Side-chain swaps in a minibinder against a Butyrivibrio leucine-rich repeat protein

The target is a leucine-rich repeat-containing protein from Butyrivibrio.

Target sequence: MFLYELVKDKKDNHEYIEITGYEGSVTDLVIPDEIDGVKVESIGSHAFSSRDDLKSVQIPETVRILRSYVFHNSRNLKKISLYDSIDDYYDGVVRQCDSLEEVDITINRSWFEVMRNFLSDSDRAIRFVIHDKFAAGNDHDMGKAEGSSIEAMLSFPGYVYDFNENTMARTIQFSIAGAGYAYRECVDRRKIDFRQYDSLFAKAMIDGGTICQDIAIGRLLYPLELEERFRASYAEYVRNNGTDILKRFIDLAAGNTEQLAFLGKLLEKDDKGNDRFSDNDIEKAVEYAATKDNPAVTSLFMEKTRKASVGSEFSFKF

Starting binder sequence: NFFLFKMFLQIYAKLADDVPESQMDDLEEFILQLAIKYFKNRGLEFTDDDVEYFRKDMKSFRQ

Predicted structure:
């Protein structure tokens, strides 16, 4: 059961609900947009702090205030879905959310403040899936609150900081390592600097890791403001690392229909009709998928690629 | 520098989880002075409003 308080707004005295917690166990939390006919506009300080049971949270568009430390130390929280309706972000909302890996944000007014603040609360790798409600076209799906399409998919690497107090010299030494800090600086209150974001990929590749796959794939699949020189660099990266990428997404698709659909999207030709992966990488991926005994993945490769054809090994043309 | 400023508050929160209540005032002052020194060494401003913000944020963590 939700815990809440009725609050009067200091400026216009309208009443609204501030959520202060939840009694009982909850894994996938859906915060309501109203309680007893009164709008939910705020989530209170520490309302969901130290909740080991939370794995996902949906925050409605009516919420405009996130108070301090709302989800602090909710260490199993993996995903948050929300809107750019947040005018007042106090601080620390997602600090110590050590499992937070994805934020779905719907942008209605080009306001990236909550994205900036989530990035400021986390030194870990995190992905933003940006939906533009008005860019979804004229598709009014019945029963859906979204009617949005993915505008951008932006992965941000983690970074490491360290400090060392030198008491003999009375100095403090502080350093930041890893590309993630520079990546975060691409996000401003009203805009994302995509050129700067894309220029940092060379630094991310020096650090390495699967985050580079996520960066390149996100930009290629959703190429908002993507200059051709950077598209070519991302495409080259994907082609040079195709076997590793495909094996990773085959593993992720095991028992996961969303990840299977995403792998299917990766296997489609790009918007110029070019294959993303070489024939050799596809062949290795099919072989890998066979070792995993995953018929859904094997069927996906047969549907999406020309290399999974059964007939090619028997020269069926007579 | 928004992200640099916020990073020191992130450092505070990580350290604060392991510090007994009797030492929390000392930790708060340490982090504040660390941020001030670092900004000054980089030629960046750290205003009285920034100091107030830091103190309020660290106080609200303890609530």
């Amino acid at each position: 059961m939700f815990l809440y308080e009725l609050v009067k707004d200091k400026k216009d005295n309208h009443e609204y609900i501030e959520i202060t917690g939840y009694e009982g166990s909850v894994t996938d939390l859906v915060i309501p947009d109203e309680i007893d006919g009164v709008k939910v506009e705020s989530i209170g300080s520490h309302a969901f702090s130290s909740r080991d049971d939370l794995k996902s949270v949906q925050i409605p568009e009516t919420v405009r205030i996130l108070r301090s430390y709302v989800f602090h130390n909710s260490r199993n929280l993996k995903k948050i879905s929300l809107y750019d309706s947040i005018d007042d972000y106090y601080d620390g909302v997602v600090r110590q959310c050590d499992s937070l890996e994805e934020v779905d944000i719907t942008i209605n007014r080009s306001w990236f403040e909550v994205m900036r603040n989530f990035l400021s609360d986390s030194d870990r790798a995190i992905r933003f899936v940006i939906h533009d409600k008005f860019a979804a076209g004229n598709d009014h799906d019945m029963g859906k609150a979204e009617g949005s399409s993915i505008e951008a998919m932006l992965s941000f690497p983690g970074y490491v900081y360290d400090f060392n107090e030198n008491t003999m010299a009375r100095t403090i030494q502080f350093s930041i390592a890893g590309a993630g800090y520079a990546y975060r600086e691409c996000v401003d209150r009203r805009k994302i600097d995509f050129r700067q974001y894309d220029s940092l990929f060379a630094k991310a590749m020096i650090d390495g890791g699967t985050i580079c796959q996520d960066i390149a794939i996100g930009r290629l699949l959703y190429p908002l403001e993507l200059e051709e020189r950077f598209r070519a660099s991302y495409a080259e990266y994907v082609r040079n690392n195709g076997t590793d990428i495909l094996k990773r997404f085959i593993d992720l698709a095991a028992g996961n229909t969303e990840q299977l659909a995403f792998l299917g999207k990766l296997l489609e030709k790009d918007d110029k009709g070019n294959d993303r992966f070489s024939d050799n990488d596809i062949e290795k991926a099919v072989e890998y998928a066979a070792t995993k005994d995953n018929p859904a993945v094997t069927s996906l490769f047969m549907e999406k690629t020309r290399k999974a054809s059964v007939g090619s090994e028997f020269s069926f043309k007579f | 520098n928004f992200f640099l400023f916020k990073m020191f508050l992130q450092i505070y929160a990580k350290l604060a989880d392991d510090v007994p209540e009797s030492q929390m005032d000392d930790l708060e002052e340490f982090i504040l002075q660390l941020a001030i020194k670092y900004f000054k060494n980089r030629g960046l401003e750290f205003t009285d409003d920034d100091v107030e913000y830091f103190r309020k944020d660290m106080k609200s963590f303890r609530q």

All structures and binding outcomes here are predicted by computer, not measured.

1. What does Phe8Ile + Asp57Thr do to the binder? Phe8, in helix 1, rests on target Phe174. Asp57, in helix 3, hydrogen-bonds to target Tyr69 and forms a salt bridge with Arg95, but lies against the like-charged Asp91. Prediction: The candidate comes out about level, so the start remains the parent sequence. Ile8 has no steady target contact, while Thr57 touches Asp91 and bonds to Tyr69 through its own backbone. Relief of charge repulsion may offset the lost contacts, though the two swaps cannot be judged separately.

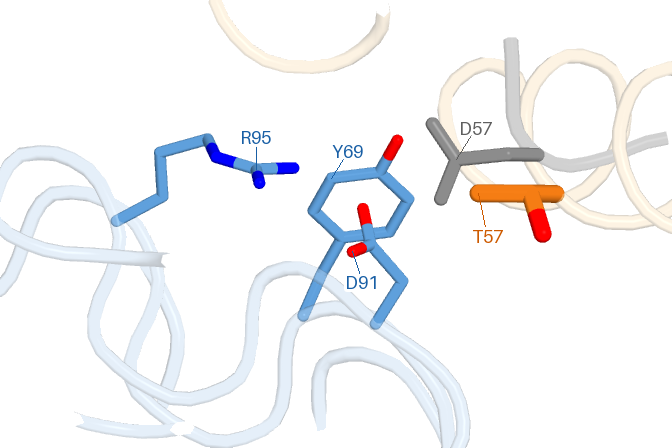
Asp57Thr near target Tyr69, Asp91 and Arg95, with the old side chain gray, the new one orange and target residues blue. In every panel, a dashed line is a polar contact in that particular model; a bond that most other predictions lack is treated as absent in the text.

2. How does Met7Arg fare? Binder Met7, in helix 1, nestles among target Tyr159, Tyr161, Phe174 and Ile176. Prediction: It falls far behind the parent sequence, and Met7 stays. The binder cannot be placed on the target with confidence, so there are no new contacts to interpret. Burying a charge among these aromatic and aliphatic side chains is probably costly.

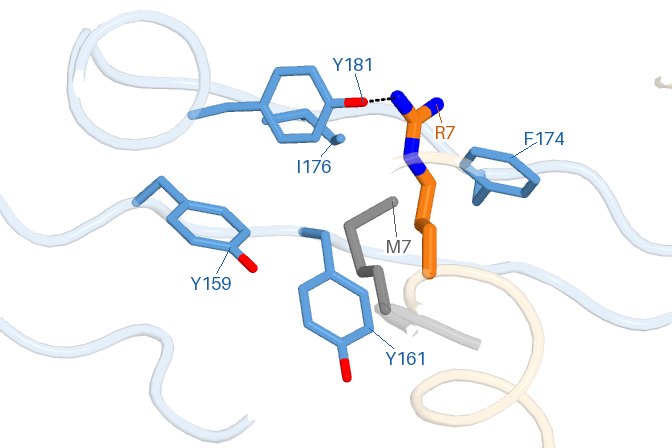
Met7Arg with target Tyr159, Tyr161, Phe174, Ile176 and Tyr181.

3. What follows from Lys14Arg? Binder Lys14, in helix 1, touches target Gln96 and forms a salt bridge with Asp123. Prediction: This candidate comes out ahead and becomes the parent sequence. Arg14 keeps both contacts and adds a salt bridge to target Asp98. Its broad guanidinium group can span two carboxylates, which likely outweighs the nearby positive charge of target Arg124.

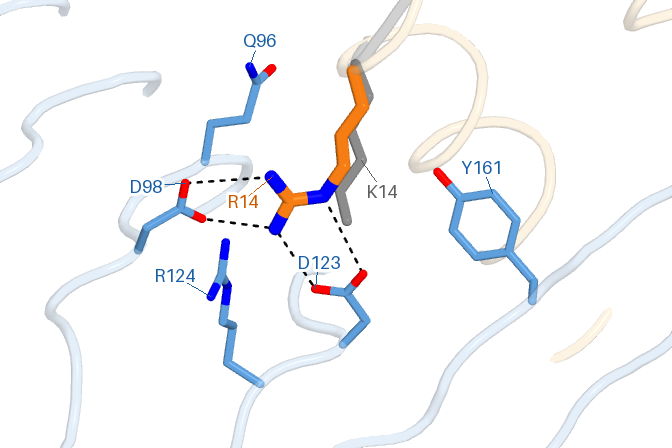
Lys14Arg with target Gln96, Asp98, Asp123 and Arg124.

4. What is the effect of Leu9Ala? Binder Leu9, in helix 1, only grazes target Asp91 and Arg95. Prediction: The swap comes out behind and is set aside. Ala9 just brushes Arg95, and binder Lys6 now sits near that same positive residue. Repulsion or lost packing may contribute, but these contacts do not clearly explain the result.

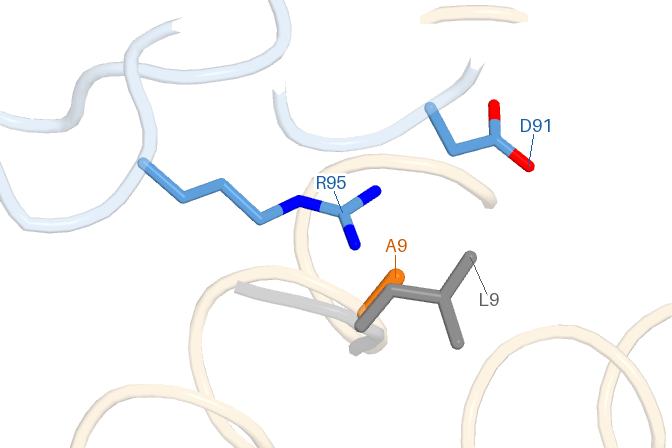
Leu9Ala beside target Asp91 and Arg95.

5. How does Arg14Trp compare? Binder Arg14 lies against target Gln96 and pairs with Asp98 and Asp123. Prediction: Tryptophan puts the candidate far behind, so Arg14 stays. No reliable bound arrangement emerges. A bulky, neutral ring cannot form the salt bridges that lysine and arginine make, which suggests that this acidic site favors a positive partner.

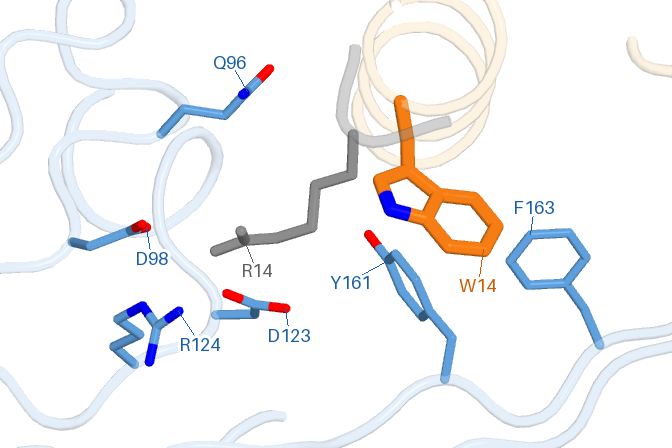
Arg14Trp with target Gln96, Asp98, Asp123, Arg124, Tyr161 and Phe163.

6. What happens with Leu4Phe? Binder Leu4, early in helix 1, hydrogen-bonds through its backbone to target Tyr181. Prediction: The candidate lands behind the parent sequence and is dropped. Phe4 keeps the bond and adds packing against target Ile176 and Tyr181, while binder Phe8 loses touch with target Phe174. The larger ring may disturb its neighbors' fit, so added contacts need not mean stronger predicted binding.

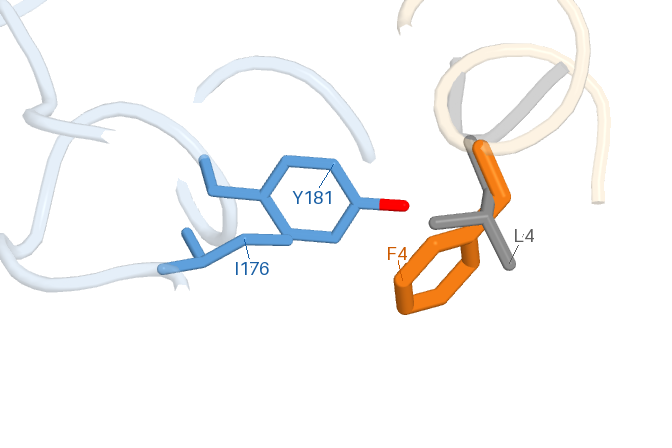
Leu4Phe beside target Ile176 and Tyr181.

7. What does Gln63Ser do? Gln63, the binder's last residue, lies beyond helix 3 and makes only glancing contact with target His46. Prediction: The two sequences are about even, and Gln63 stays. Ser63 is similarly marginal against His46, so this end of the chain probably contributes little with either polar side chain.

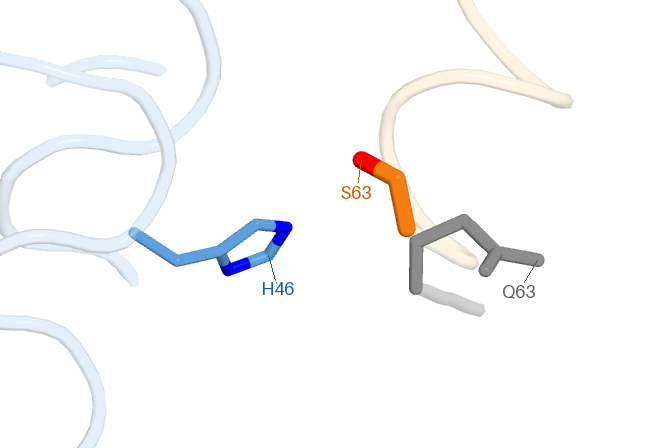
Gln63Ser beside target His46.

8. How does Ala13Thr fare? Binder Ala13, in helix 1, scarcely reaches target Arg95 and Gln96. Prediction: Threonine comes out ahead and joins the parent sequence. Thr13 sits against target Tyr69 and Arg95 and hydrogen-bonds to Gln96. Its extra methyl and hydroxyl groups appear to fill a small gap while giving this polar surface a bonding partner.

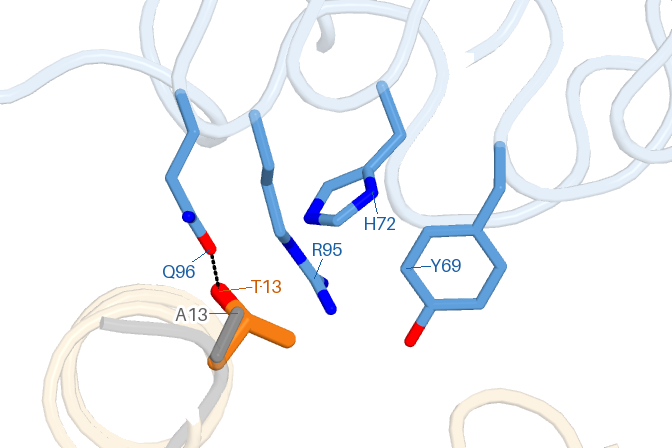
Ala13Thr with target Tyr69, His72, Arg95 and Gln96.

9. What comes of Tyr38Ile? Binder Tyr38, in helix 2, leans on target Phe174. Prediction: The candidate moves ahead, and Ile38 is carried forward. It still touches Phe174, which gains contact with binder Leu4 and loses it with binder Ile11. Farther away, binder Tyr53 gains a hydrogen bond to the backbone of target Tyr90. The smaller nonpolar side chain may let the helices settle more comfortably on the target.

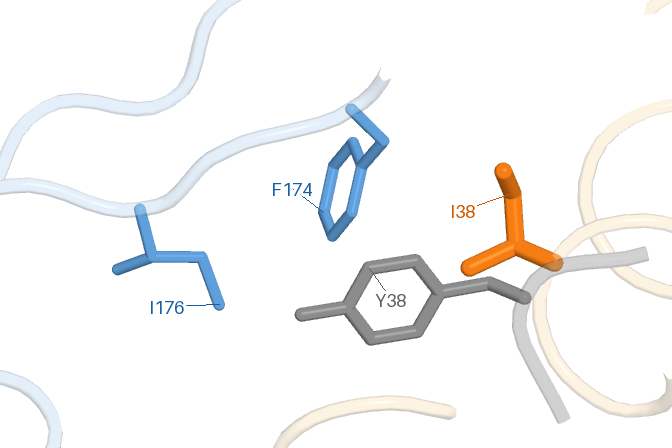
Tyr38Ile beside target Phe174 and Ile176.

10. What does Met7Arg do in the present parent sequence? Binder Met7 now contacts target Tyr159, Tyr161, Phe174, Ile176 and Tyr181. Prediction: Once again it comes out far behind and is discarded. Of those five partners, Arg7 retains only Tyr161. The same outcome in two backgrounds supports the inference that this patch needs a nonpolar occupant.

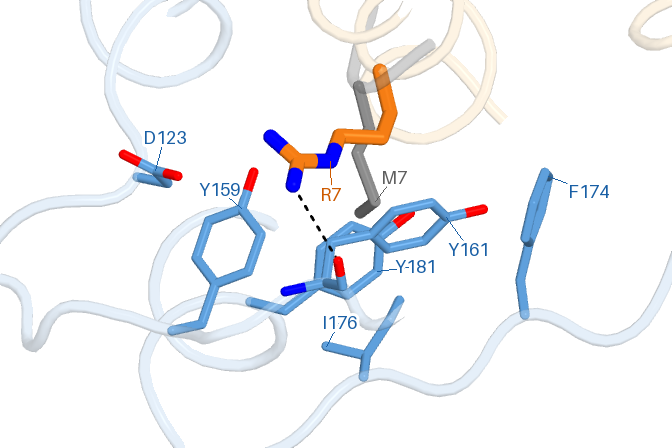
Met7Arg with target Asp123, Tyr159, Tyr161, Phe174, Ile176 and Tyr181.

11. How does Phe3Tyr compare? Binder Phe3, in helix 1, fits against target Leu119, Ser120, Tyr181, Arg184 and Glu185. Prediction: It is roughly a tie, and the parent sequence keeps Phe3. Tyr3 preserves that packing, touches target Arg116 and hydrogen-bonds to the backbone of target Arg184 and Val187. The shared ring probably does most of the work, and the new bonds may only repay the cost of taking the hydroxyl out of water.

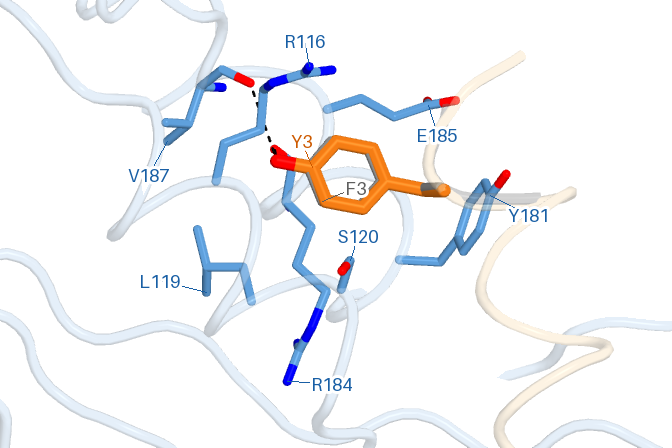
Phe3Tyr with target Arg116, Leu119, Ser120, Tyr181, Arg184, Glu185 and Val187.

12. What is the effect of Tyr53Asn? Binder Tyr53, in helix 3, hydrogen-bonds to the backbone of target Tyr90. Prediction: Little changes, and Tyr53 stays. The shorter Asn53 makes no lasting contact with the target, and binder Asp57 loses its bond to target Tyr69. These bonds seem to add little net benefit, perhaps because water can replace them.

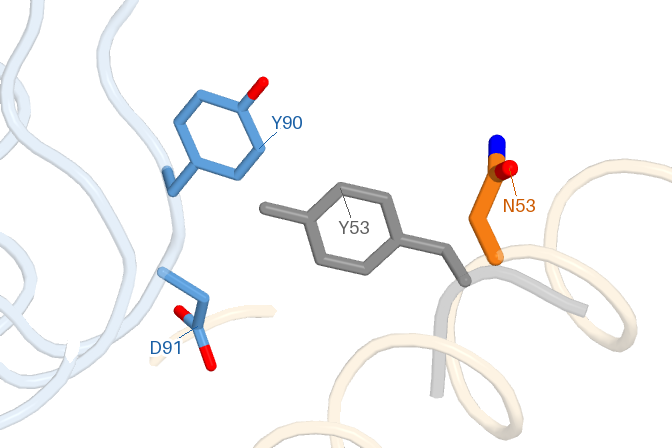
Tyr53Asn beside target Tyr90 and Asp91.

13. What happens with Leu9Ala + Ser60Asp? Binder Leu9 skims target Asp91 and Arg95, while binder Ser60, in helix 3, bonds through its backbone to target His46. Prediction: The pair comes out ahead, and both swaps enter the parent sequence. Asp60 keeps the His46 bond, hydrogen-bonds to target Ser68 and presses against Ser68 and Tyr69. Ala9 hardly reaches Arg95. Since Leu9Ala alone falls behind in candidate 4, the carboxylate's fit with this polar loop is a plausible source of the gain. However, the parent sequence differs and Ser60Asp is never tested alone, so the result belongs to the pair.

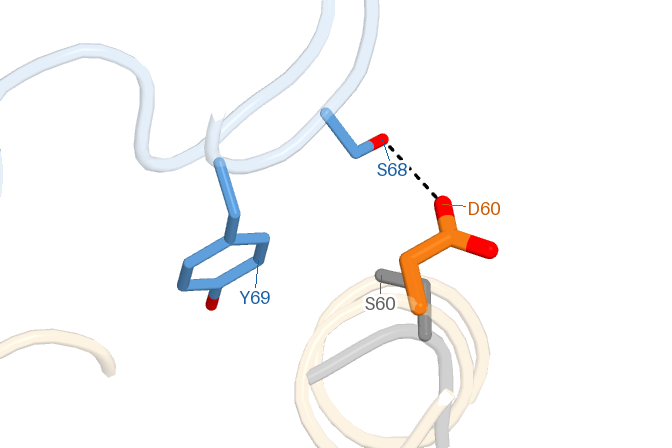
Ser60Asp beside target Ser68 and Tyr69.

14. What follows from Phe61Lys? Binder Phe61, in helix 3, lies against target Tyr69 and His72, and its backbone bonds to target His46. Prediction: Lysine leaves the candidate behind, so Phe61 is retained. Lys61 holds on to His46 and Tyr69 but loses His72, and binder Gln10 gives up contacts with target Arg95, Ser120 and Asp121. A flexible, charged chain probably covers the target's two rings less well than a flat aromatic one.

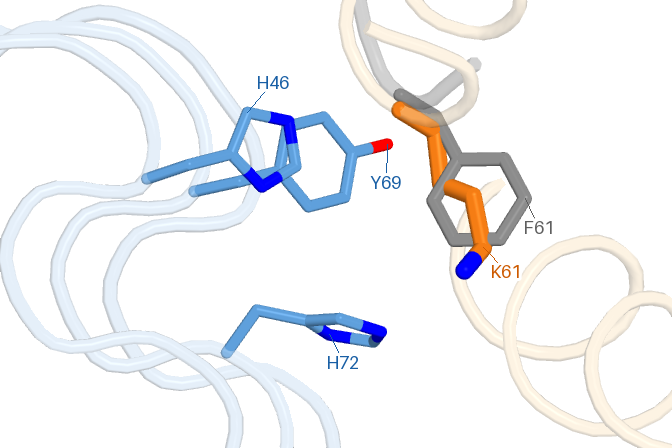
Phe61Lys with target His46, Tyr69 and His72.

15. How does Gln10Trp + Ile11Val fare? In helix 1, binder Gln10 touches target Arg95 and Asp121 and hydrogen-bonds to Tyr159 and the Ser120 backbone. Binder Ile11 rests on target Tyr161 and Phe163. Prediction: The candidate draws about level, and neither swap is kept. Trp10 lacks the Tyr159 bond but keeps the other contacts and spreads onto target Ser122, Asp123 and Tyr161. Val11 loses Phe163, and binder Arg14 loses its salt bridge to target Asp123. The ring's wider packing may balance these losses, though the separate effects are unknown.

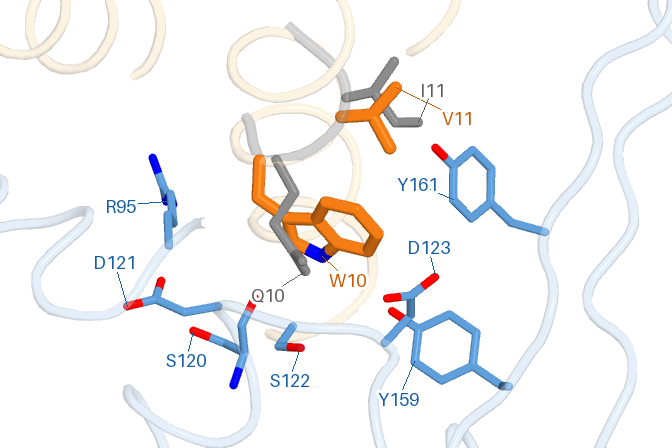
Gln10Trp + Ile11Val with target Arg95, Ser120, Asp121, Ser122, Asp123, Tyr159 and Tyr161.

The best design overall is candidate 13, which carries Leu9Ala + Ala13Thr + Lys14Arg + Tyr38Ile + Ser60Asp and comes out far ahead of the start in the prediction. Its interface is modelled with confidence.

Final binder sequence: NFFLFKMFAQIYTRLADDVPESQMDDLEEFILQLAIKIFKNRGLEFTDDDVEYFRKDMKDFRQ

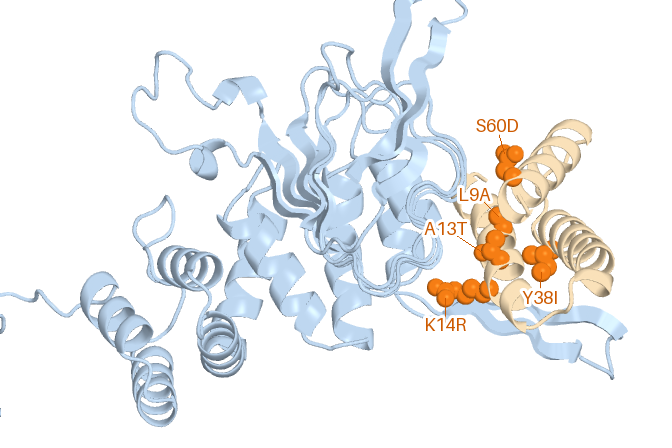
The final complex, with the target pale blue, the binder pale orange and the side chains that differ from the start as orange spheres.

Against this target, the predictions favor a binder whose first helix combines nonpolar packing with well-placed polar groups. Methionine at binder position 7 suits the patch formed by target Tyr159, Tyr161, Phe174, Ile176 and Tyr181. Binder Leu4, Phe8, Ile11, Leu34 and the compact Ile38 extend that packing around target Phe163 and Phe174, and either phenylalanine or tyrosine serves at position 3.

On the polar side, the predictions favor arginine at binder position 14 to reach target Asp98 and Asp123, and threonine at 13 to bond with target Gln96. In helix 3, they favor an aromatic ring at 61 against target Tyr69 and His72, and aspartate at 60 near target Ser68, at least alongside alanine at 9. Binder positions 53 and 63 tolerate the small polar residues tried.

The swaps to avoid are above all arginine at 7 and tryptophan at 14, followed by phenylalanine at 4, lysine at 61 and alanine at 9 on its own. Matching each patch in size and charge appears to matter more for predicted binding than simply adding contacts.